Q: A phenylalanine, the first of an adjacent pair, sits in the last helix of the target, bacterial molybdopterin-guanine dinucleotide biosynthesis protein B.

The target reads: MNVIGFAGWSGSGKTTLVEQVVALLSARGRVVSLIKHAHHRFDIDHEGKDSWRHRHAGCREVLISSGVRWSLMHELRGEDEMPLTALLDKLSPCDLVLVEGFKRARIPKIEVRRTEVTEPAFYPDDADIVAVATDIALPTPLPQLDINDPAAVADFIEAFFALPAAR

The starting 73-residue minibinder reads: MSEEELRRRIRELYERYRREFLEEHGIELREPTEEEIQNFVRVASFGRGSDLASLAALVYLHLRSRFAEALRR

Here is the predicted structure of the unmutated complex.
């Protein structure tokens, strides 16, 4: 599987661009998976659901399965956070894994940046940045992609990994 | 730079970094395919042009990505 990250500050448009790129790559017939590093506590259950109750009663893991989807929820409960490499091993075979977050990971990354962002850019100090998706010309020799053209971003990703021609 | 010259530079970069990976990690990566070389000609066309230092970094990161995948099987 091919792995590429998206780096960007809050307000950079990263989440929106990633969503658009996933939609385009999937429409092109690529099998795309995503890993997201959540900054805060998260729970995909609703309070009071059976799975929520089982986890709060003490289950380390709860697996829910239906004819449409399945989910495994694992409670760390003092265990170390799983590193990106171990998270990648949890995924089924796919053409691409997009990674949102994990900014220190040694994977190829696209920096997403809009004019409104005042925090320092990543590309001057992160040698793993392979392109910038932006709304303004930046002083860098890196490929610069139009943040408002997610097809160009998808095209770049496919070219970078030399993916077979899509149907 | 002509497309023919760019292809030659891309092949040289692949050869340099494949040798480096073999020396540093003992892993012999396969030779690039013509499709891979052509795709890096396309990669060089993104953004503001074909800067050789930027292109070298991208070829290296592509090879490192293949090395990381080989380890995860």
């Amino acid at each position: 599987m091919n792995v590429i990250g998206f780096a960007g500050w809050s307000g950079s448009g990263k989440t929106t661009l990633v969503e658009q790129v996933v939609a385009l790559l999937s429409a092109r017939g690529r099998v795309v998976s995503l890993i997201k590093h959540a900054h805060h506590r998260f729970d995909i259950d609703h309070e009071g659901k059976d799975s929520w109750r089982h986890r709060h009663a003490g289950c380390r893991e709860v697996l829910i399965s239906s004819g449409v989807r399945w989910s495994l929820m694992h409670e760390l409960r003092g265990e170390d956070e799983m590193p990106l490499t171990a998270l990648l091993d949890k995924l089924s075979p796919c053409d691409l894994v997009l990674v949102e977050g994990f900014k220190r990971a040694r994977i190829p990354k696209i920096e997403v940046r809009r004019t409104e962002v005042t925090e320092p850019a990543f590309y001057p100090d992160d040698a793993d940045i392979v392109a910038v998706a932006t709304d303004i010309a930046l002083p860098t020799p890196l490929p610069q992609l139009d943040i408002n053209d997610p097809a160009a971003v998808a095209d770049f990703i496919e070219a970078f990994f030399a993916l077979p021609a899509a149907r | 730079m002509s497309e023919e010259e760019l292809r030659r530079r891309i092949r040289e970069l692949y050869e340099r970094y494949r040798r480096e990976f073999l020396e540093e990690h003992g892993i012999e990566l396969r030779e690039p395919t013509e499709e891979e070389i052509q795709n890096f000609v396309r990669v060089a066309s993104f953004g503001r042009g074909s800067d050789l230092a930027s292109l070298a970094a991208l070829v290296y990161l592509h090879l490192r990505s293949r090395f990381a995948e080989a380890l995860r099987r």

What are the comparisons between binder variants based on?

A: Every structure and every effect on binding here comes from computation, not from an experiment.

Q: Would F46L, in the binder's second helix, help or hurt the interaction?

A: Hurt, by prediction. Neither the start nor this variant settles into a reliable pose, so contacts cannot explain the drop. The start remains the best design so far.

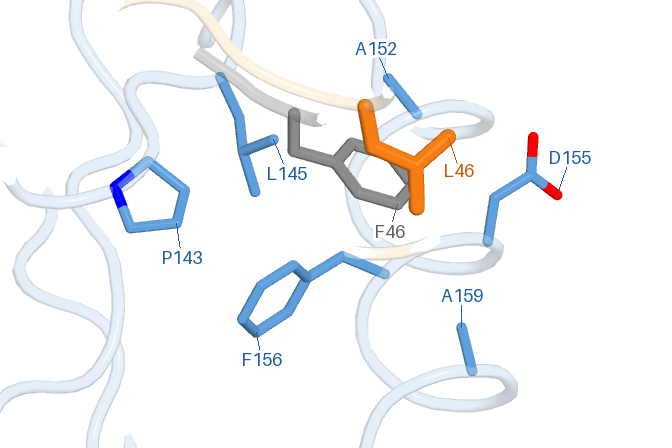
F46L is shown near target P143 and F156, with the old side chain gray, the new one orange and target residues blue. Throughout, dashed lines are the polar contacts of just the one model drawn; the text goes by what most predictions agree on, which may be fewer bonds.

Q: Quick check on A57R, in the third helix: gain, loss, or wash?

A: A large predicted gain. The binder now has a defined pose, with R57 resting against target A127 and hydrogen bonding to its backbone. Arginine's reach and hydrogen-bond donors probably anchor it to this loop as alanine cannot. A57R is carried forward.

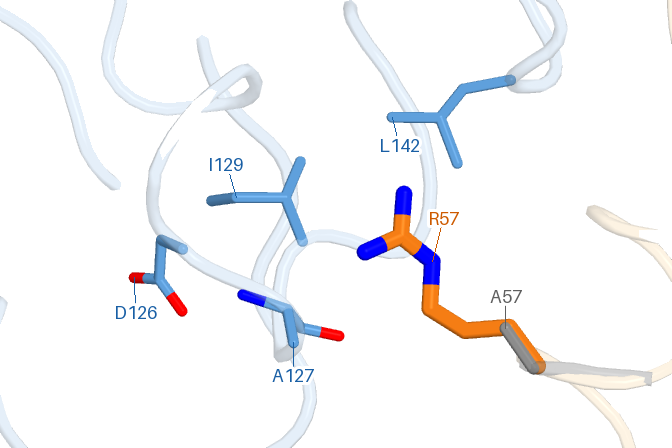
A57R is shown with target D126, A127, I129 and L142.

Q: Is H62I, in the same helix, favourable or unfavourable?

A: Unfavourable, as modelled. H62 lies against target F160 and F161 and hydrogen bonds to the F160 backbone. Isoleucine, with no polar side-chain atoms, keeps only the F160 packing. Contacts also shift elsewhere, with binder F40 leaving target F160, so the lost bond may be only part of the cost.

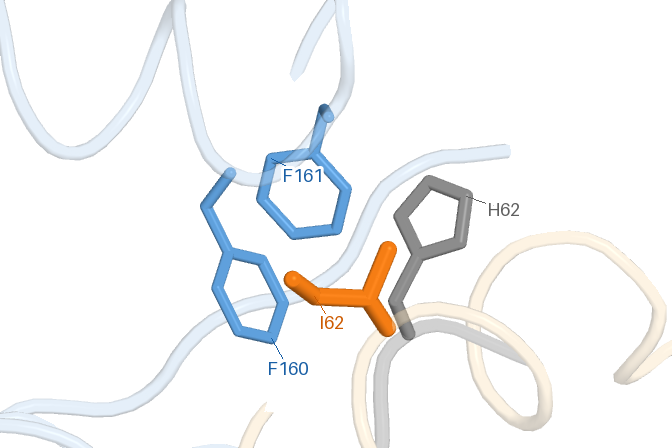
H62I is shown with target F160 and F161.

Q: Is binding lower or higher after F40D, in the second helix?

A: Predicted binding is much lower. Binder F40 leans on target F160, and with aspartate no dependable pose remains. A charged carboxylate is probably a poor substitute in this pairing of aromatic rings.

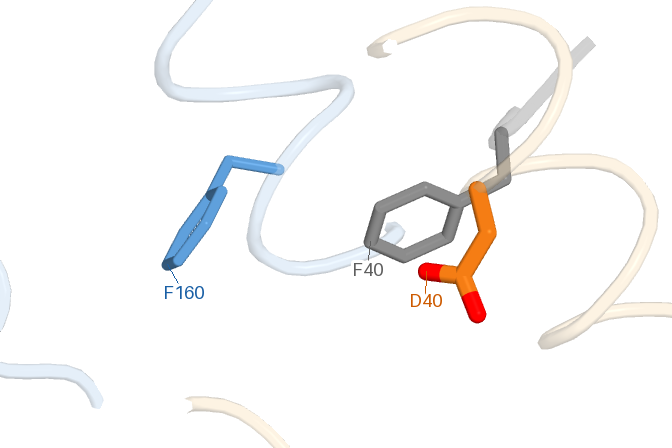
F40D is shown with target F160.

Q: Would R64K, in the third helix, help or hurt?

A: It is expected to hurt badly. R64 forms a salt bridge with target D128, lies along target R106 despite their like charges, and hydrogen bonds to the R106 backbone. Lysine keeps the salt bridge and the nearby like charge but loses the packing and hydrogen bond. Other contacts go too, including binder H62's bond to target F160. Positive charge alone seems insufficient.

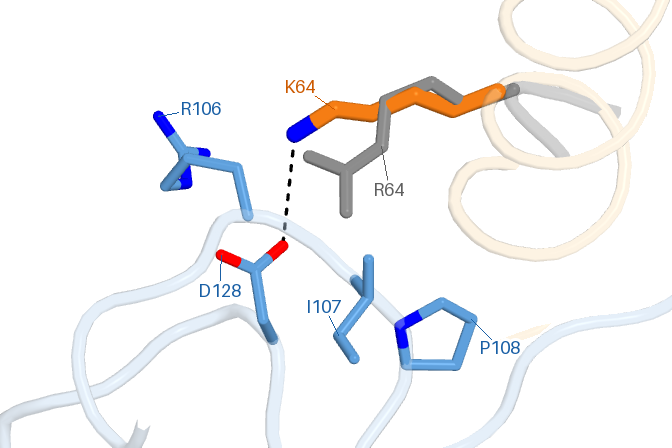
R64K is shown with target R106 and D128.

Q: And R72Y, near the end of that helix: gain, loss, or wash?

A: A computed loss. Arginine only grazes target L88 and D89, and tyrosine only grazes target T85 and R106. Such faint contacts do not explain it.

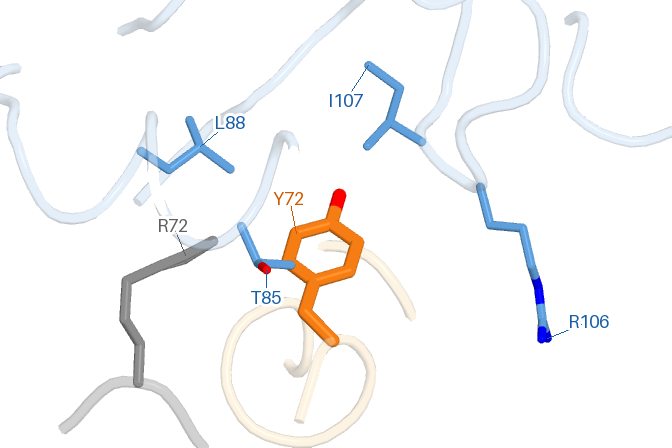
R72Y is shown near target T85, L88 and R106, with the old binder laid onto the new pose.

Q: Is N39I, in the second helix, favourable or unfavourable?

A: Strongly unfavourable in the prediction. N39 sits against target A159 and A162, where the target helix ends, and isoleucine leaves the binder's placement uncertain. A compact polar side chain may suit the exposed backbone there better.

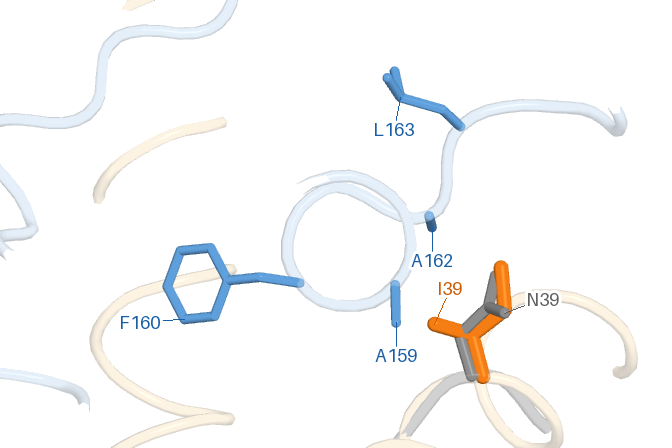
N39I is shown with target A159 and A162.

Q: Is binding lower or higher after E69V, in the third helix?

A: Neither; it is predicted to stay essentially the same. Glutamate hydrogen bonds to the backbone of target M1, which valine merely brushes. A bond to a potentially mobile chain end may be worth little. The best design so far still carries only A57R.

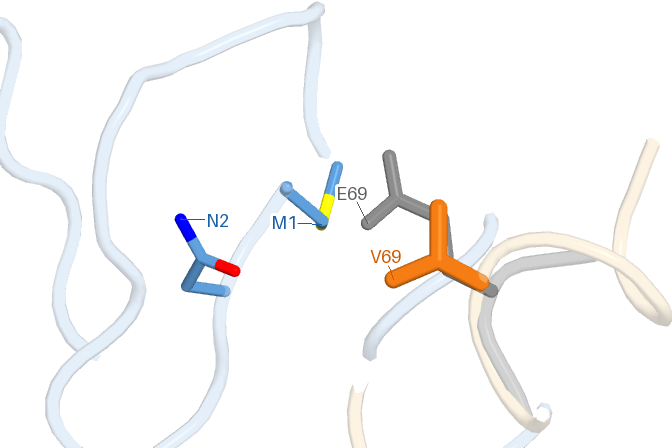
E69V is shown with target M1 and N2.

Q: Would R48L, in the loop between the second and third helices, help or hurt?

A: Hurt, and by a wide computed margin. R48 rests on target A137, while leucine hardly reaches target P141. Binder F46 gains a backbone hydrogen bond with target Q144, so the contacts leave the size of the drop unexplained.

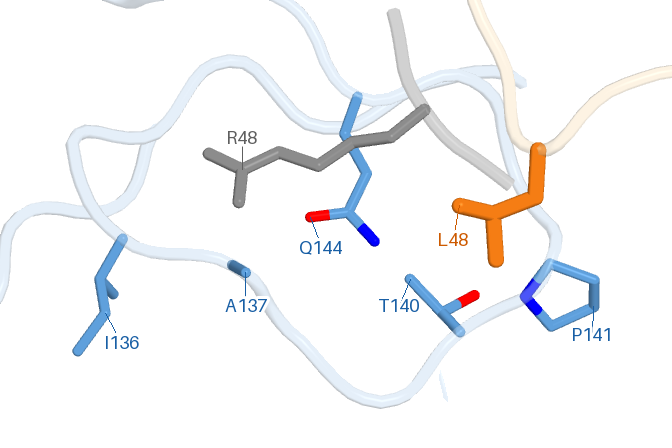
R48L is shown with target A137, P141 and Q144.

Q: What about L61Y, in the third helix: gain, loss, or wash?

A: A large predicted loss. L61 fits against target D128 and V130, whereas the tyrosine variant has no trustworthy pose. The bigger ring probably does not fit that space.

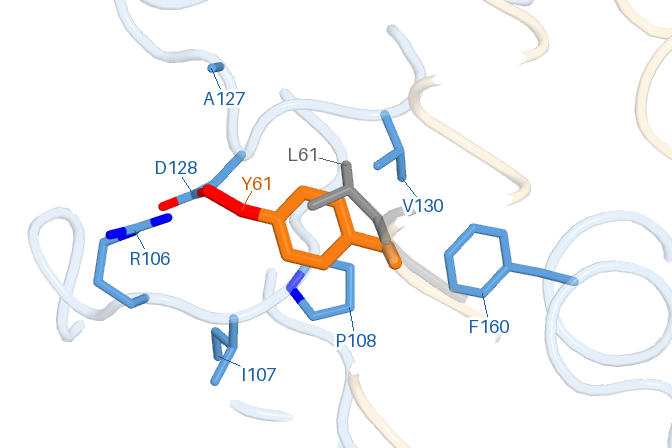
L61Y is shown with target P108, D128 and V130.

Q: Is F46L favourable or unfavourable when made on the design carrying A57R?

A: Strongly favourable, as modelled. F46 contacts target L145, D155, F156 and A159. Leucine instead sits on target P143, and its backbone hydrogen bonds with that of Q144, in a target strand. Binder V43 gains target F156 and binder R57 gains target L142, although some other contacts go.

The smaller side chain may let the helix settle differently against the strand. The same mutation ranks worse on the start, so its value appears to depend on R57. The best design so far becomes A57R/F46L.

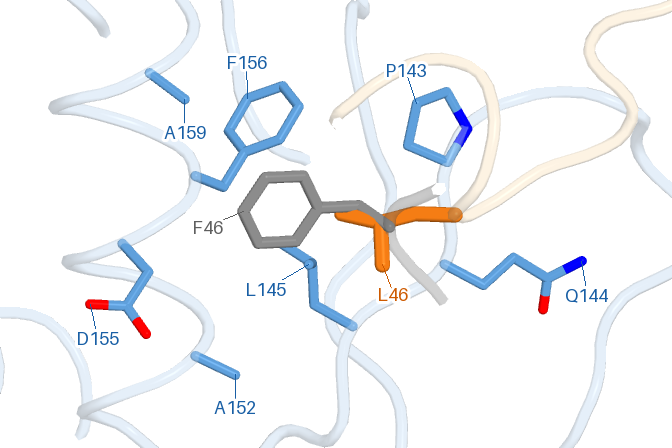
F46L is shown with target P143, Q144, L145 and F156.

Q: Is binding lower or higher after V43I, in the second helix?

A: Higher, by prediction. Valine touches target F156, while isoleucine also reaches target A159 and F160. Its extra carbon plausibly fills out this hydrophobic patch, outweighing the loss of binder R57's hydrogen bond to the target D126 backbone and binder H62's contact with target F161. The best design so far is now A57R/F46L/V43I.

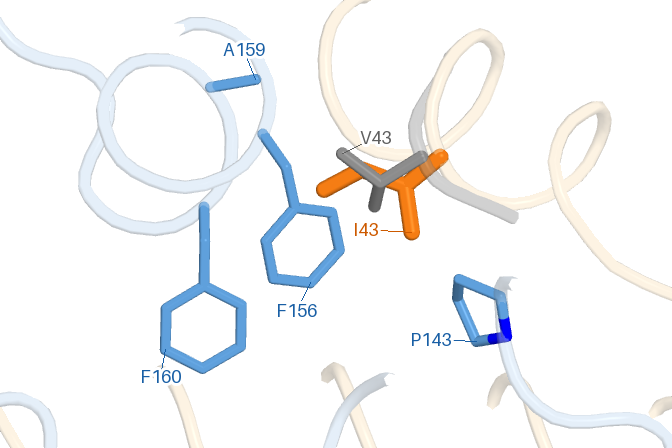
V43I is shown with target F156, A159 and F160.

Q: Would L61R help or hurt?

A: It is predicted to hurt greatly. Leucine's packing against target D128 and V130 gives way to an uncertain pose, even though arginine could in principle pair with the aspartate. Together with L61Y, this suggests that the spot takes longer, more polar side chains poorly.

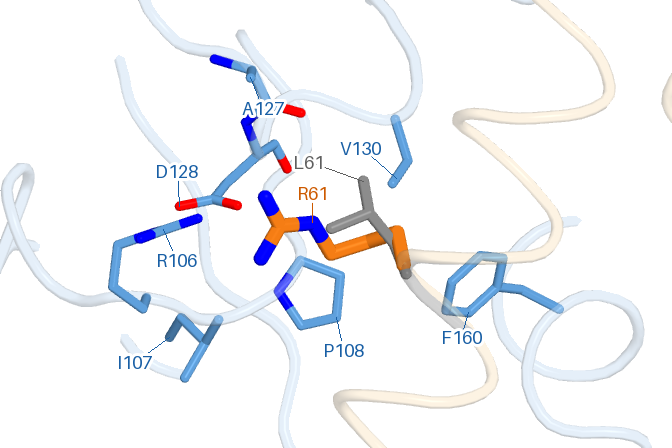
L61R is shown near target R106, D128 and V130, with the variant laid onto the earlier design's pose.

Q: Quick check on R57E: gain, loss, or wash?

A: A large modelled loss. In the best design so far, R57 lies across target A127 and L142 and hydrogen bonds to the backbone of target I129. Glutamate yields no reliable pose. It cannot donate that bond, and nearby target D126 may repel it.

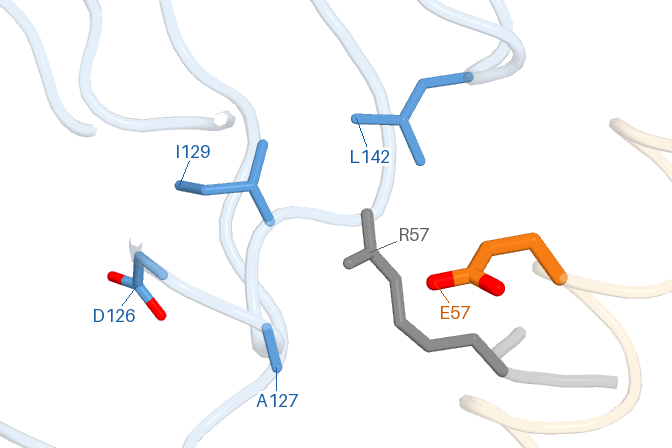
R57E is shown with target D126, A127, I129 and L142.

Q: Is N39L favourable or unfavourable?

A: Very unfavourable, as computed. N39 now both touches target A159 and hydrogen bonds to its backbone, and with leucine the binder cannot be placed with confidence. Both hydrophobic replacements fare badly, which points to a need for the polar amide.

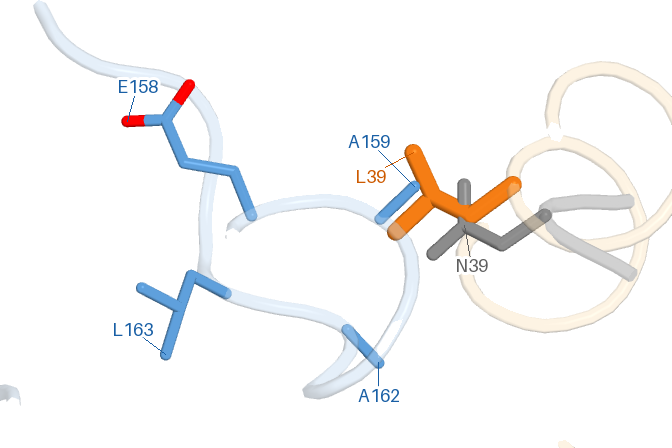
N39L is shown with target A159 and A162.

Q: Is binding lower or higher after R57V?

A: It is expected to be far lower. Valine only skims target A127, giving up the packing on target L142 and the bond to target I129. Binder H62 also loses its bond to target F160. Alanine, glutamate and valine all lack arginine's length and side-chain donors, which likely explains why each falls short.

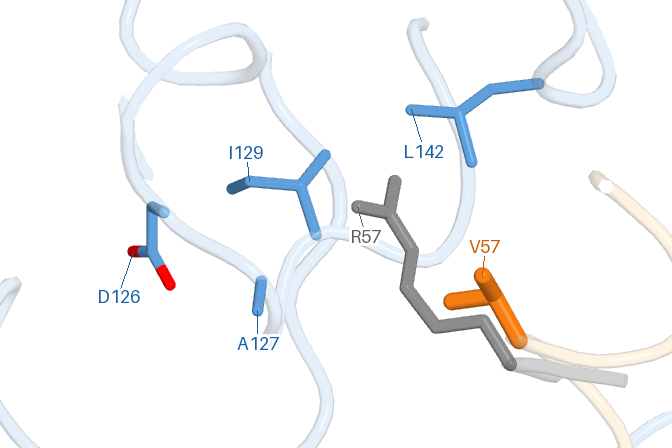
R57V is shown with target A127, I129 and L142.

Q: Would G47M, in the binder's loop, help or hurt?

A: Neither, really, in the prediction. Glycine makes only glancing contact with target P141, L142 and P143, while methionine rests on P143. That packing may be offset by losing glycine's backbone freedom. G47 stays.

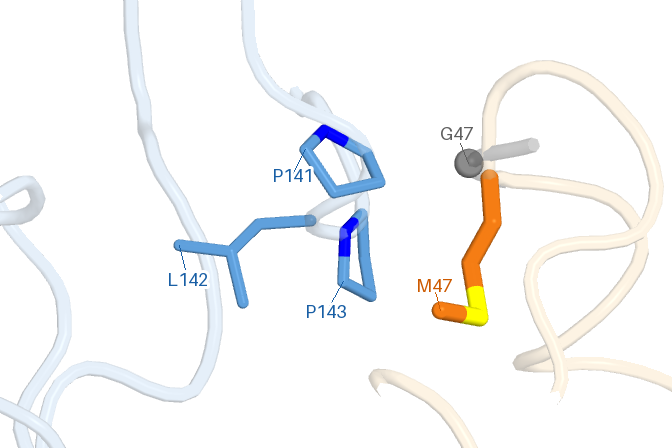
G47M is shown with target P141, L142 and P143.

Q: And S54I, in the third helix: gain, loss, or wash?

A: A predicted wash. Serine already touches target P141. Isoleucine adds target L142, and binder H62 regains target F161, but the contacts do not show why this brings no benefit. S54 stays.

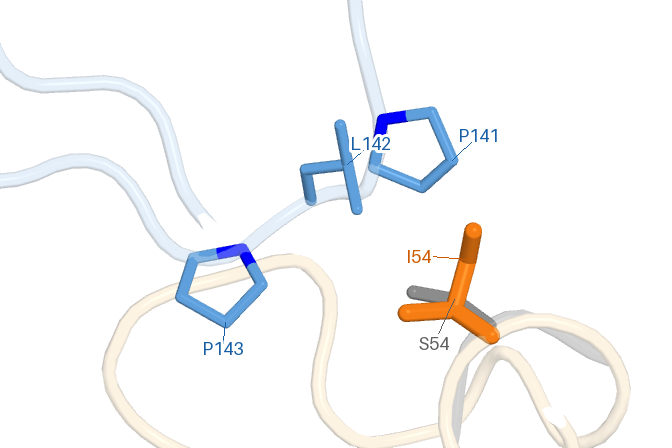
S54I is shown with target P141, L142 and P143.

Q: Which design ranks best overall?

A: A57R/F46L/V43I, which has a confidently modelled interface and is predicted to bind far better than the start.

Its sequence is: MSEEELRRRIRELYERYRREFLEEHGIELREPTEEEIQNFVRIASLGRGSDLASLARLVYLHLRSRFAEALRR

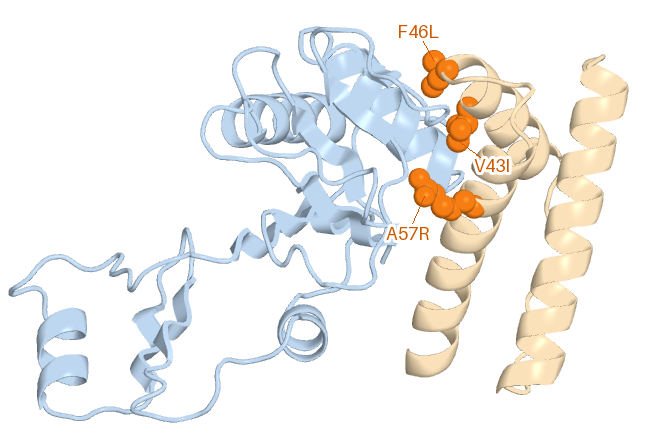
The whole final complex is shown with the target pale blue, the binder pale orange and side chains that differ from the start as orange spheres.

Q: What does this target want from a binder?

A: The predictions favour hydrophobic side chains of the right size. In the binder's second helix, these are aromatic F40 against target F160, I43 across target F156, A159 and F160, and, with R57 present, L46 on target P143. In the third helix, L61 suits target D128 and V130.

They also favour side chains that hydrogen bond to the target's backbone: binder N39 to target A159, R57 to target I129, H62 to target F160, and R64 to target R106, alongside its salt bridge with target D128.

They disfavour aliphatic replacements at binder positions 39, 48, 57 and 62, acids at 40 and 57, tyrosine or arginine at 61, lysine at 64 and tyrosine at 72. The more hydrophobic side chains tried at 47, 54 and 69 leave predicted binding about where it is.